Client: What are the two sequences?

Consultant: The target is a SnoaL-like domain-containing protein from Pseudomonadota: MRNTLRNFSFILLCATAGMVQAADDAKAVVEGYMAAWNAHDVDKAASFLAEDAVYFDATVGTPQKGRVAARDNVIKVFVGAVPDLTWKMTSEPIVSPDGIAFQWEFAGNNSGAWSAETPATNKPLKFEGVSFVRVKDGKITYQGDYYDALGFNKQLGW

The starting design is a 66-residue minibinder: MTAKEAFREIRAIVAQNPDGYYSRADIARMRAIVEEYVDSDPGAEQTPDYVILKIKLNYYEQRVRR

Client: Where does it sit?

Consultant: Its third helix lies against a largely hydrophobic surface formed by target V60, V77, W114, L150, F152 and W158. The preceding binder loop meets target T62 to K65 and N73, while helix 1 reaches target E117. All structures and binding changes here are computed, and none is measured.

Client: In helix 3, binder D49 hydrogen-bonds to target S115, and K54 rests on target V60. Assume D49E/K54Y were introduced. Is binding predicted to drop?

Consultant: Yes, it is predicted to drop sharply. Y54 still meets target V60, but E49 only grazes target S115 and A116. The longer acid may overshoot its hydrogen-bond partner, though either substitution could be responsible. The starting design remains the current lead.

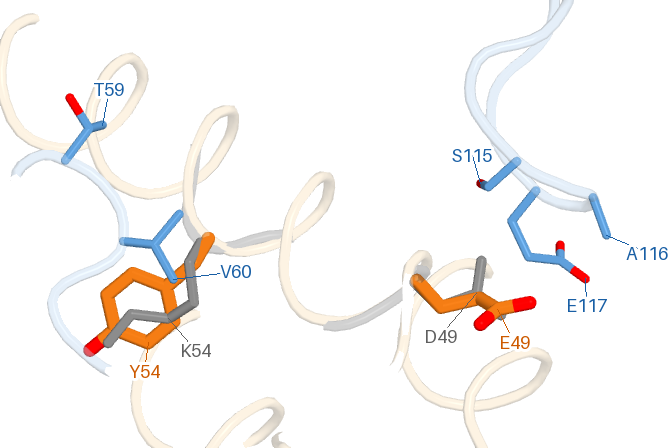
D49E/K54Y near target V60, S115 and A116, with old side chains in gray, new ones in orange and target residues in blue. The close-ups each come from a single predicted structure, whose polar contacts are dashed; a bond that most other predictions lack is treated as absent in the text.

Client: Binder N58, further along that helix, touches target T59. Can D49W/N58R, which also replaces the S115 partner, be regarded as beneficial?

Consultant: No, it is predicted to be highly detrimental, and no reliable bound arrangement emerges. Tryptophan may be too bulky for the aspartate's polar niche, but the arginine's part is unknown.

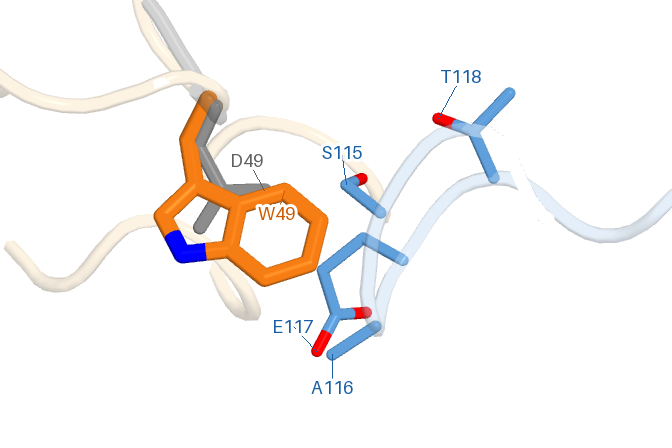
D49W laid onto the earlier design's pose, beside target S115 to T118.

Client: Binder K4 in helix 1 lies against target E117, and loop residue T47 brushes target Q64 and N73. How does K4Y/T47H compare with the current lead?

Consultant: It probably underperforms. Y4 keeps the contact with target E117, and H47 only skims target N73. Such small shifts don't explain the predicted loss.

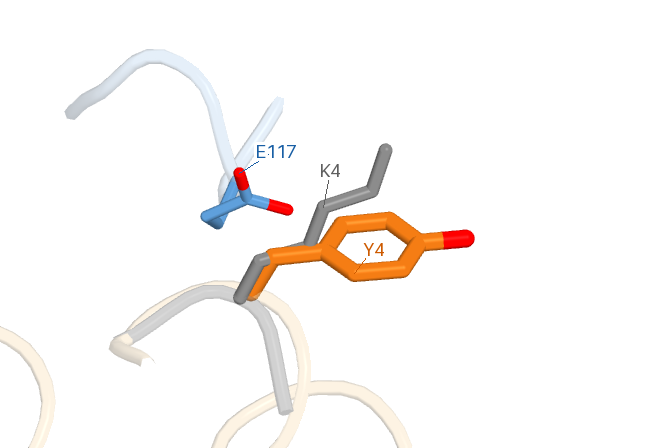
K4Y beside target E117.

Client: Binder I55 nestles against target T59, V60 and F152, with N58 also on T59. If I55E/N58H were the only difference, would binding remain the same?

Consultant: No, it is predicted to decrease greatly. H58 stays on target T59. E55 hydrogen-bonds to target Y147, but leaves V60 and approaches the target's negatively charged D57. Putting an acid in a greasy pocket beside another acid is the likely cost.

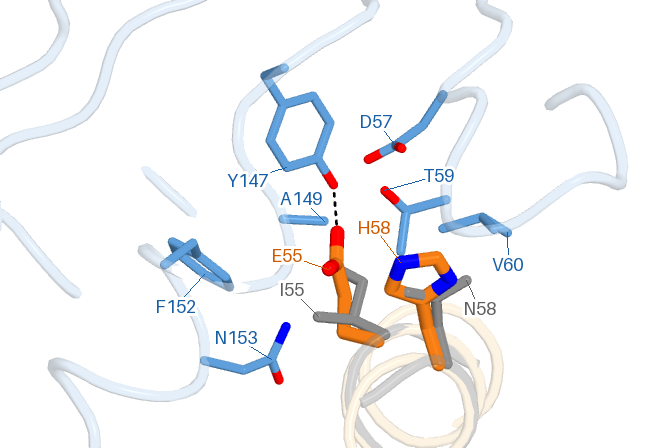
I55E/N58H among target D57, T59, V60, Y147 and F152.

Client: Binder I52 fits against target V77, W114 and T118, and K54 against V60. Would the I52L/K54D variant lose grip?

Consultant: Yes, its modelled grip loosens badly, leaving no dependable docking position. Leucine branches differently and may fit poorly, while aspartate lacks lysine's long carbon stem for covering a valine. Either could account for it.

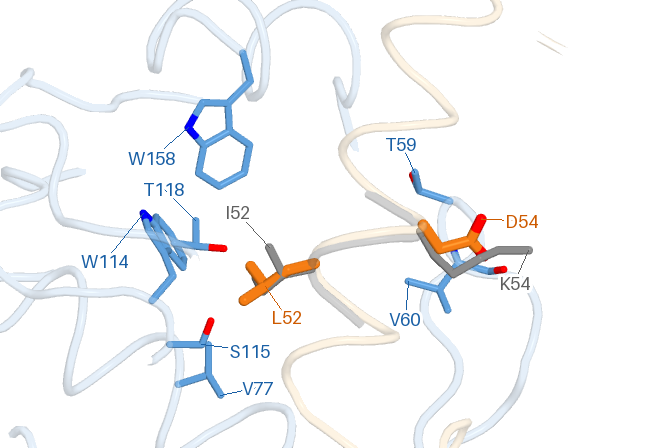
I52L/K54D with target V60, V77, W114 and T118.

Client: Binder Y59, in helix 3, spreads across target L150, N153, K154 and W158. Assume Y59E came with K54N, at the V60 contact. Is binding predicted to drop?

Consultant: Yes, the predicted fall is steep. N54 retains target V60, but E59 loses target K154 and W158. The aromatic ring probably provides coverage that glutamate cannot, although the asparagine may contribute too.

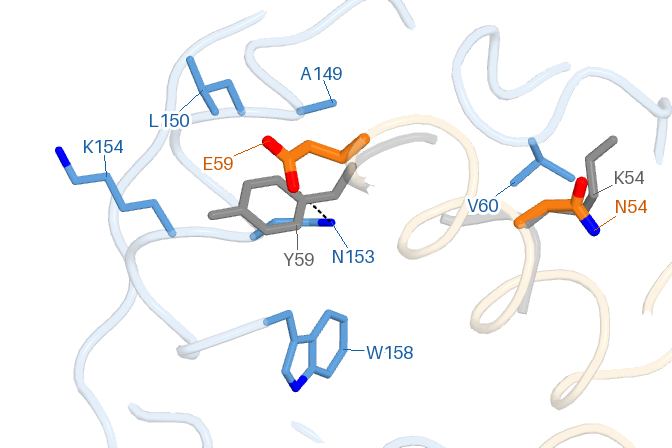
K54N/Y59E near target V60, L150, K154 and W158.

Client: Binder V51 in helix 3 contacts target V60 and Q64, and K4 contacts target E117. Can K4E/V51L be regarded as beneficial?

Consultant: No, it is predicted to be inconsequential, so it is not kept. L51 preserves both contacts, and E4 stays against target E117 despite their like charges. That suggests a positive charge at binder position 4 is dispensable.

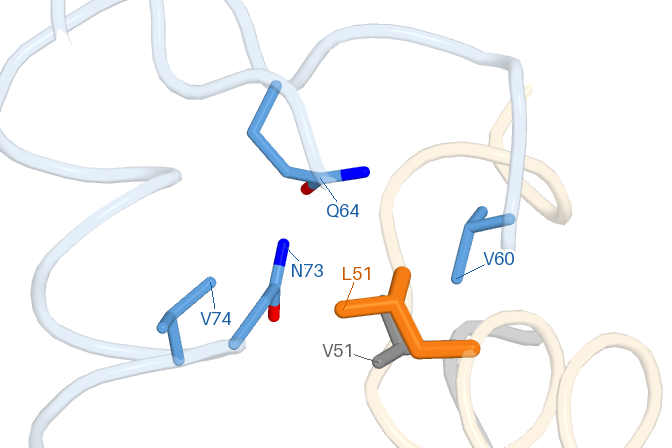
V51L beside target V60 and Q64.

Client: Binder F7 in helix 1 also leans on target E117, and D49 has its bond to target S115. How does F7R/D49N fare against the current lead?

Consultant: It probably underperforms by a wide margin. R7 hydrogen-bonds to the target's E117 backbone, but N49 hardly reaches S115, and binder P48 slips off target V77. Even an amide of similar size seems unable to stand in for the aspartate, though the arginine is also a suspect.

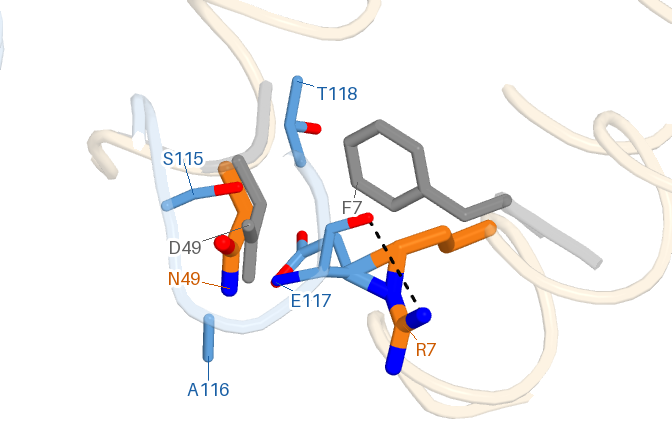
F7R/D49N alongside target S115 to T118.

Client: Binder loop residue Q46 hydrogen-bonds to the backbone of target P63 and K65 and lies along Q64. If Q46W and F7N, at the E117 contact, were the only differences, would binding remain the same?

Consultant: Yes, it is expected to stay about the same, and the current lead stands. N7 still touches target E117. W46 keeps only a bond from its own backbone to target N73. Elsewhere, binder D49 and K56 gain hydrogen bonds to the target's E117 backbone and T118 respectively, which may compensate.

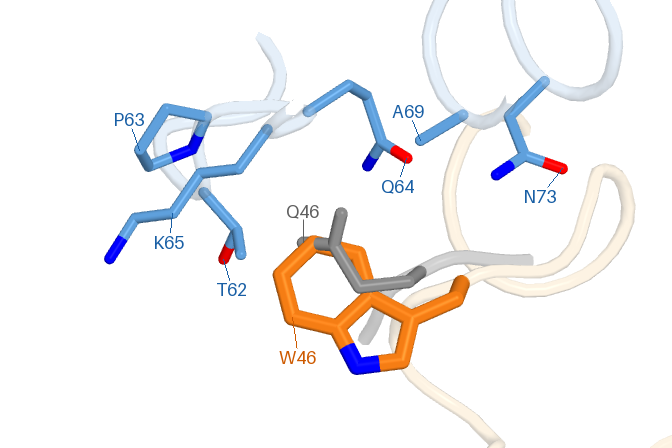
Q46W near target P63, Q64, K65 and N73.

Client: Binder K56 in helix 3 lies on target W158, and I52 on target V77, W114 and T118. Would I52A/K56S lose grip?

Consultant: Yes, its predicted grip weakens drastically, and the binder cannot be placed with confidence. Shortening both side chains probably strips away packing against the target's tryptophans.

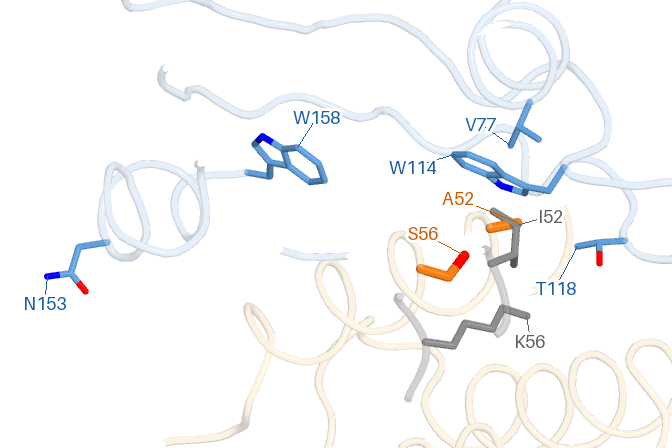
I52A/K56S with target V77, W114, T118 and W158.

Client: Return to binder F7 on target E117 and K54 on target V60. Assume F7H/K54R were introduced. Is binding predicted to drop?

Consultant: No, it is predicted to stay level, so nothing carries forward. H7 maintains its contact, while R54 covers target V60 and hydrogen-bonds to its backbone. Given the rounds with tyrosine, aspartate and asparagine there, position 54 may prefer a long, flexible, basic side chain.

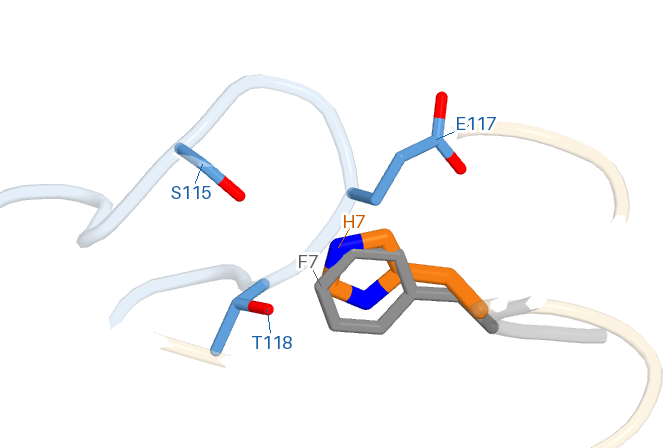
F7H near target S115, E117 and T118.

Client: Binder Q62, late in helix 3, just brushes target L150. Can F7R/Q62Y, again changing the ring on target E117, be regarded as beneficial?

Consultant: No, it is predicted to be severely detrimental. R7 forms a salt bridge with target E117 and Y62 settles on target L150, yet binder K4, P48 and Y60 lose target E117, V77 and W158 respectively. The local gains may come at the expense of the overall fit. Both rounds with R7 lose the V77 contact, which casts suspicion on it.

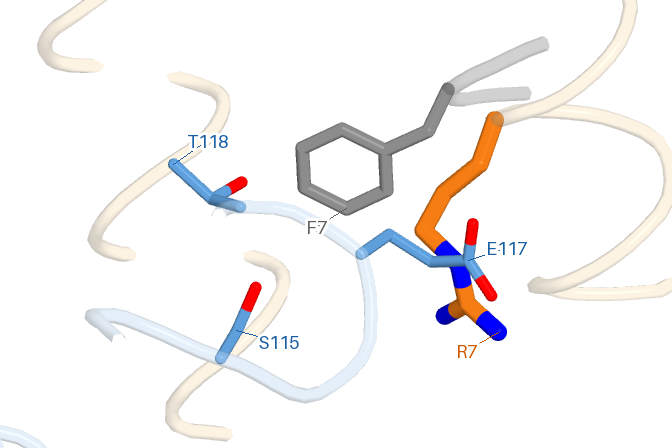
F7R near target S115, E117 and T118.

Client: With binder N58 on target T59 and Q62 at the edge of target L150, how does N58G/Q62M compare with the current lead?

Consultant: It probably underperforms. Neither new residue holds a lasting target contact. Glycine removes the side chain that meets target T59, and may also destabilize the helix.

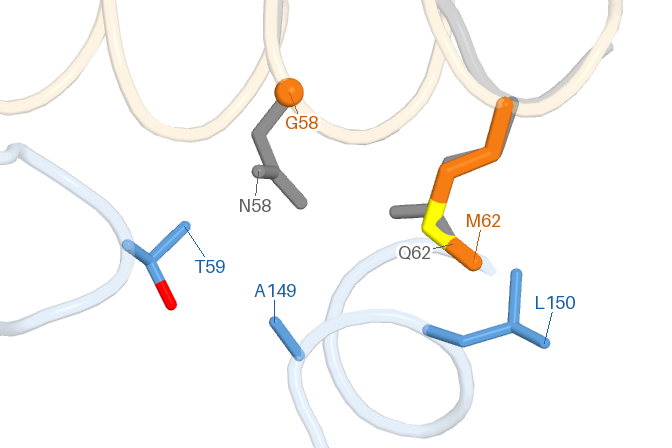
N58G/Q62M near target T59, A149 and L150.

Client: Take binder F7 on target E117 and N58 on target T59. If F7Y/N58Y were the only difference, would binding remain the same?

Consultant: No, it is predicted to increase, and this becomes the current lead. Y7 stays on target E117, while Y58 extends from target T59 onto A149 and L150. Its large ring plausibly covers hydrophobic surface that histidine and glycine miss, though the gain belongs to the pair.

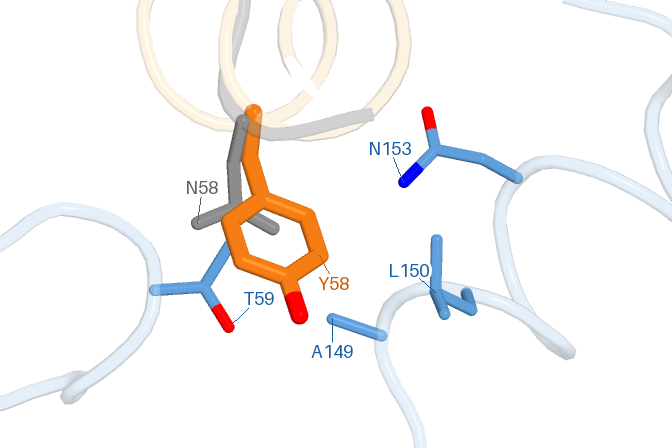
N58Y against target T59, A149 and L150.

Client: Binder D26 in helix 2 has no stable target contact. Loop residue E45 touches and hydrogen-bonds to target T62, and its backbone bonds to target Q64. Would adding D26E/E45Q loosen the grip?

Consultant: No, the modelled grip tightens, so both join Y7 and Y58 in the current lead. E26 stays clear of the target, and Q45 repeats the glutamate's contacts. Binder D49 gains a bond to the target's E117 backbone, although it also nears that residue's negative charge. The contacts offer no clear explanation.

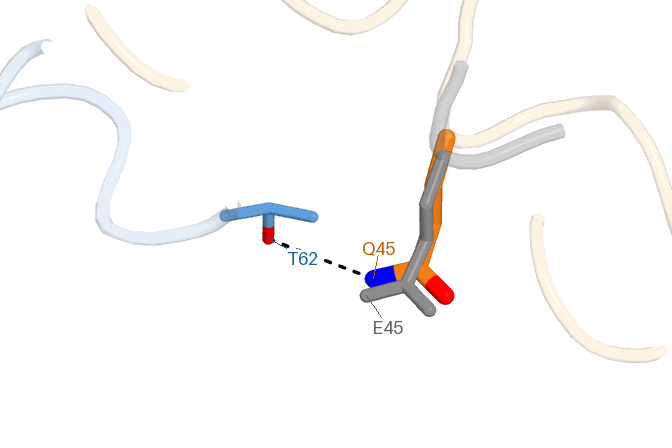
E45Q beside target T62.

Client: Binder K56 now hydrogen-bonds to target T118 and lies against it and W158, while E36 in helix 2 makes no persistent contact. Assume E36R/K56Q were introduced. Is binding predicted to drop?

Consultant: No, it is predicted to hold steady, and the current lead is unchanged. R36 stays off the interface. Q56 gives up target T118 but keeps W158, so reaching that ring may matter more than carrying a charge.

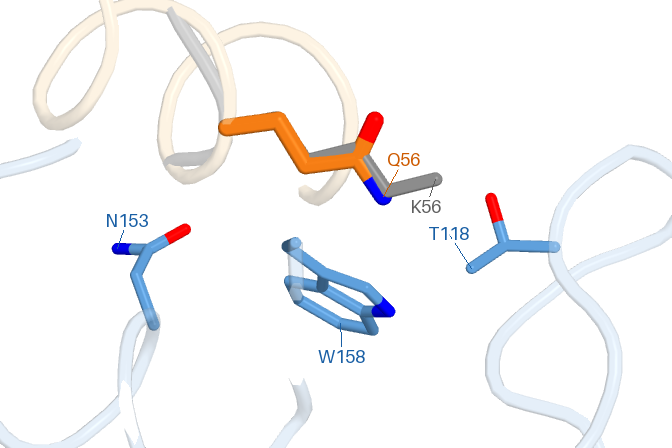
K56Q near target T118, N153 and W158.

Client: Binder P48 starts helix 3, against target N73 and V77. Can P48G/K56A, which also changes the T118 and W158 contact, be regarded as beneficial?

Consultant: No, it is predicted to be very detrimental, with no trustworthy bound position. Glycine lacks proline's rigidity and packing surface, and alanine is probably too short to cover target W158. Their effects cannot be separated.

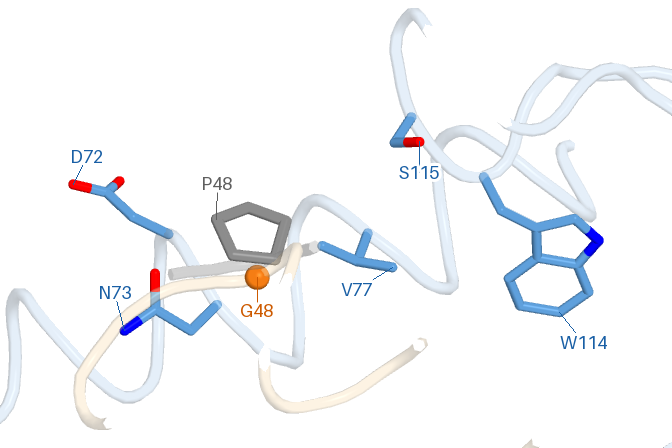
P48G near target N73, V77 and W114.

Client: Which design comes out best?

Consultant: The one carrying F7Y/D26E/E45Q/N58Y, which has a confidently modelled interface and is predicted to bind better than the start: MTAKEAYREIRAIVAQNPDGYYSRAEIARMRAIVEEYVDSDPGAQQTPDYVILKIKLYYYEQRVRR

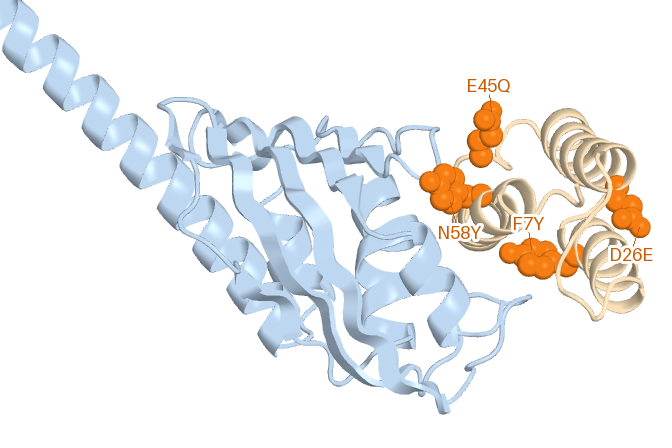
The final complex, with the target in pale blue, the binder in pale orange and side chains differing from the start as orange spheres.

Client: So what does this target want from a binder?

Consultant: The substitutions come in pairs, so single-position preferences are inferences. The predictions favor a well-packed helix 3: P48 against target N73 and V77, I52 against target V77 and W114, I55 against target V60 and F152, and tyrosines at 58 and 59 covering the target from A149 to W158. They favor aspartate at binder position 49 for target S115, lysine or arginine at 54 for target V60, and a side chain at 56 long enough to reach target W158.

At the edges, the best design has Q45 on target T62 and Y7 on target E117 and T118, while binder positions 7, 46 and 51 tolerate some variation. The predictions argue against acids at 54, 55 or 59, arginine at 7, replacing D49 or I52, and shrinking 48, 56 or 58 to very small residues. An extra hydrogen bond or salt bridge does not appear to make up for lost packing.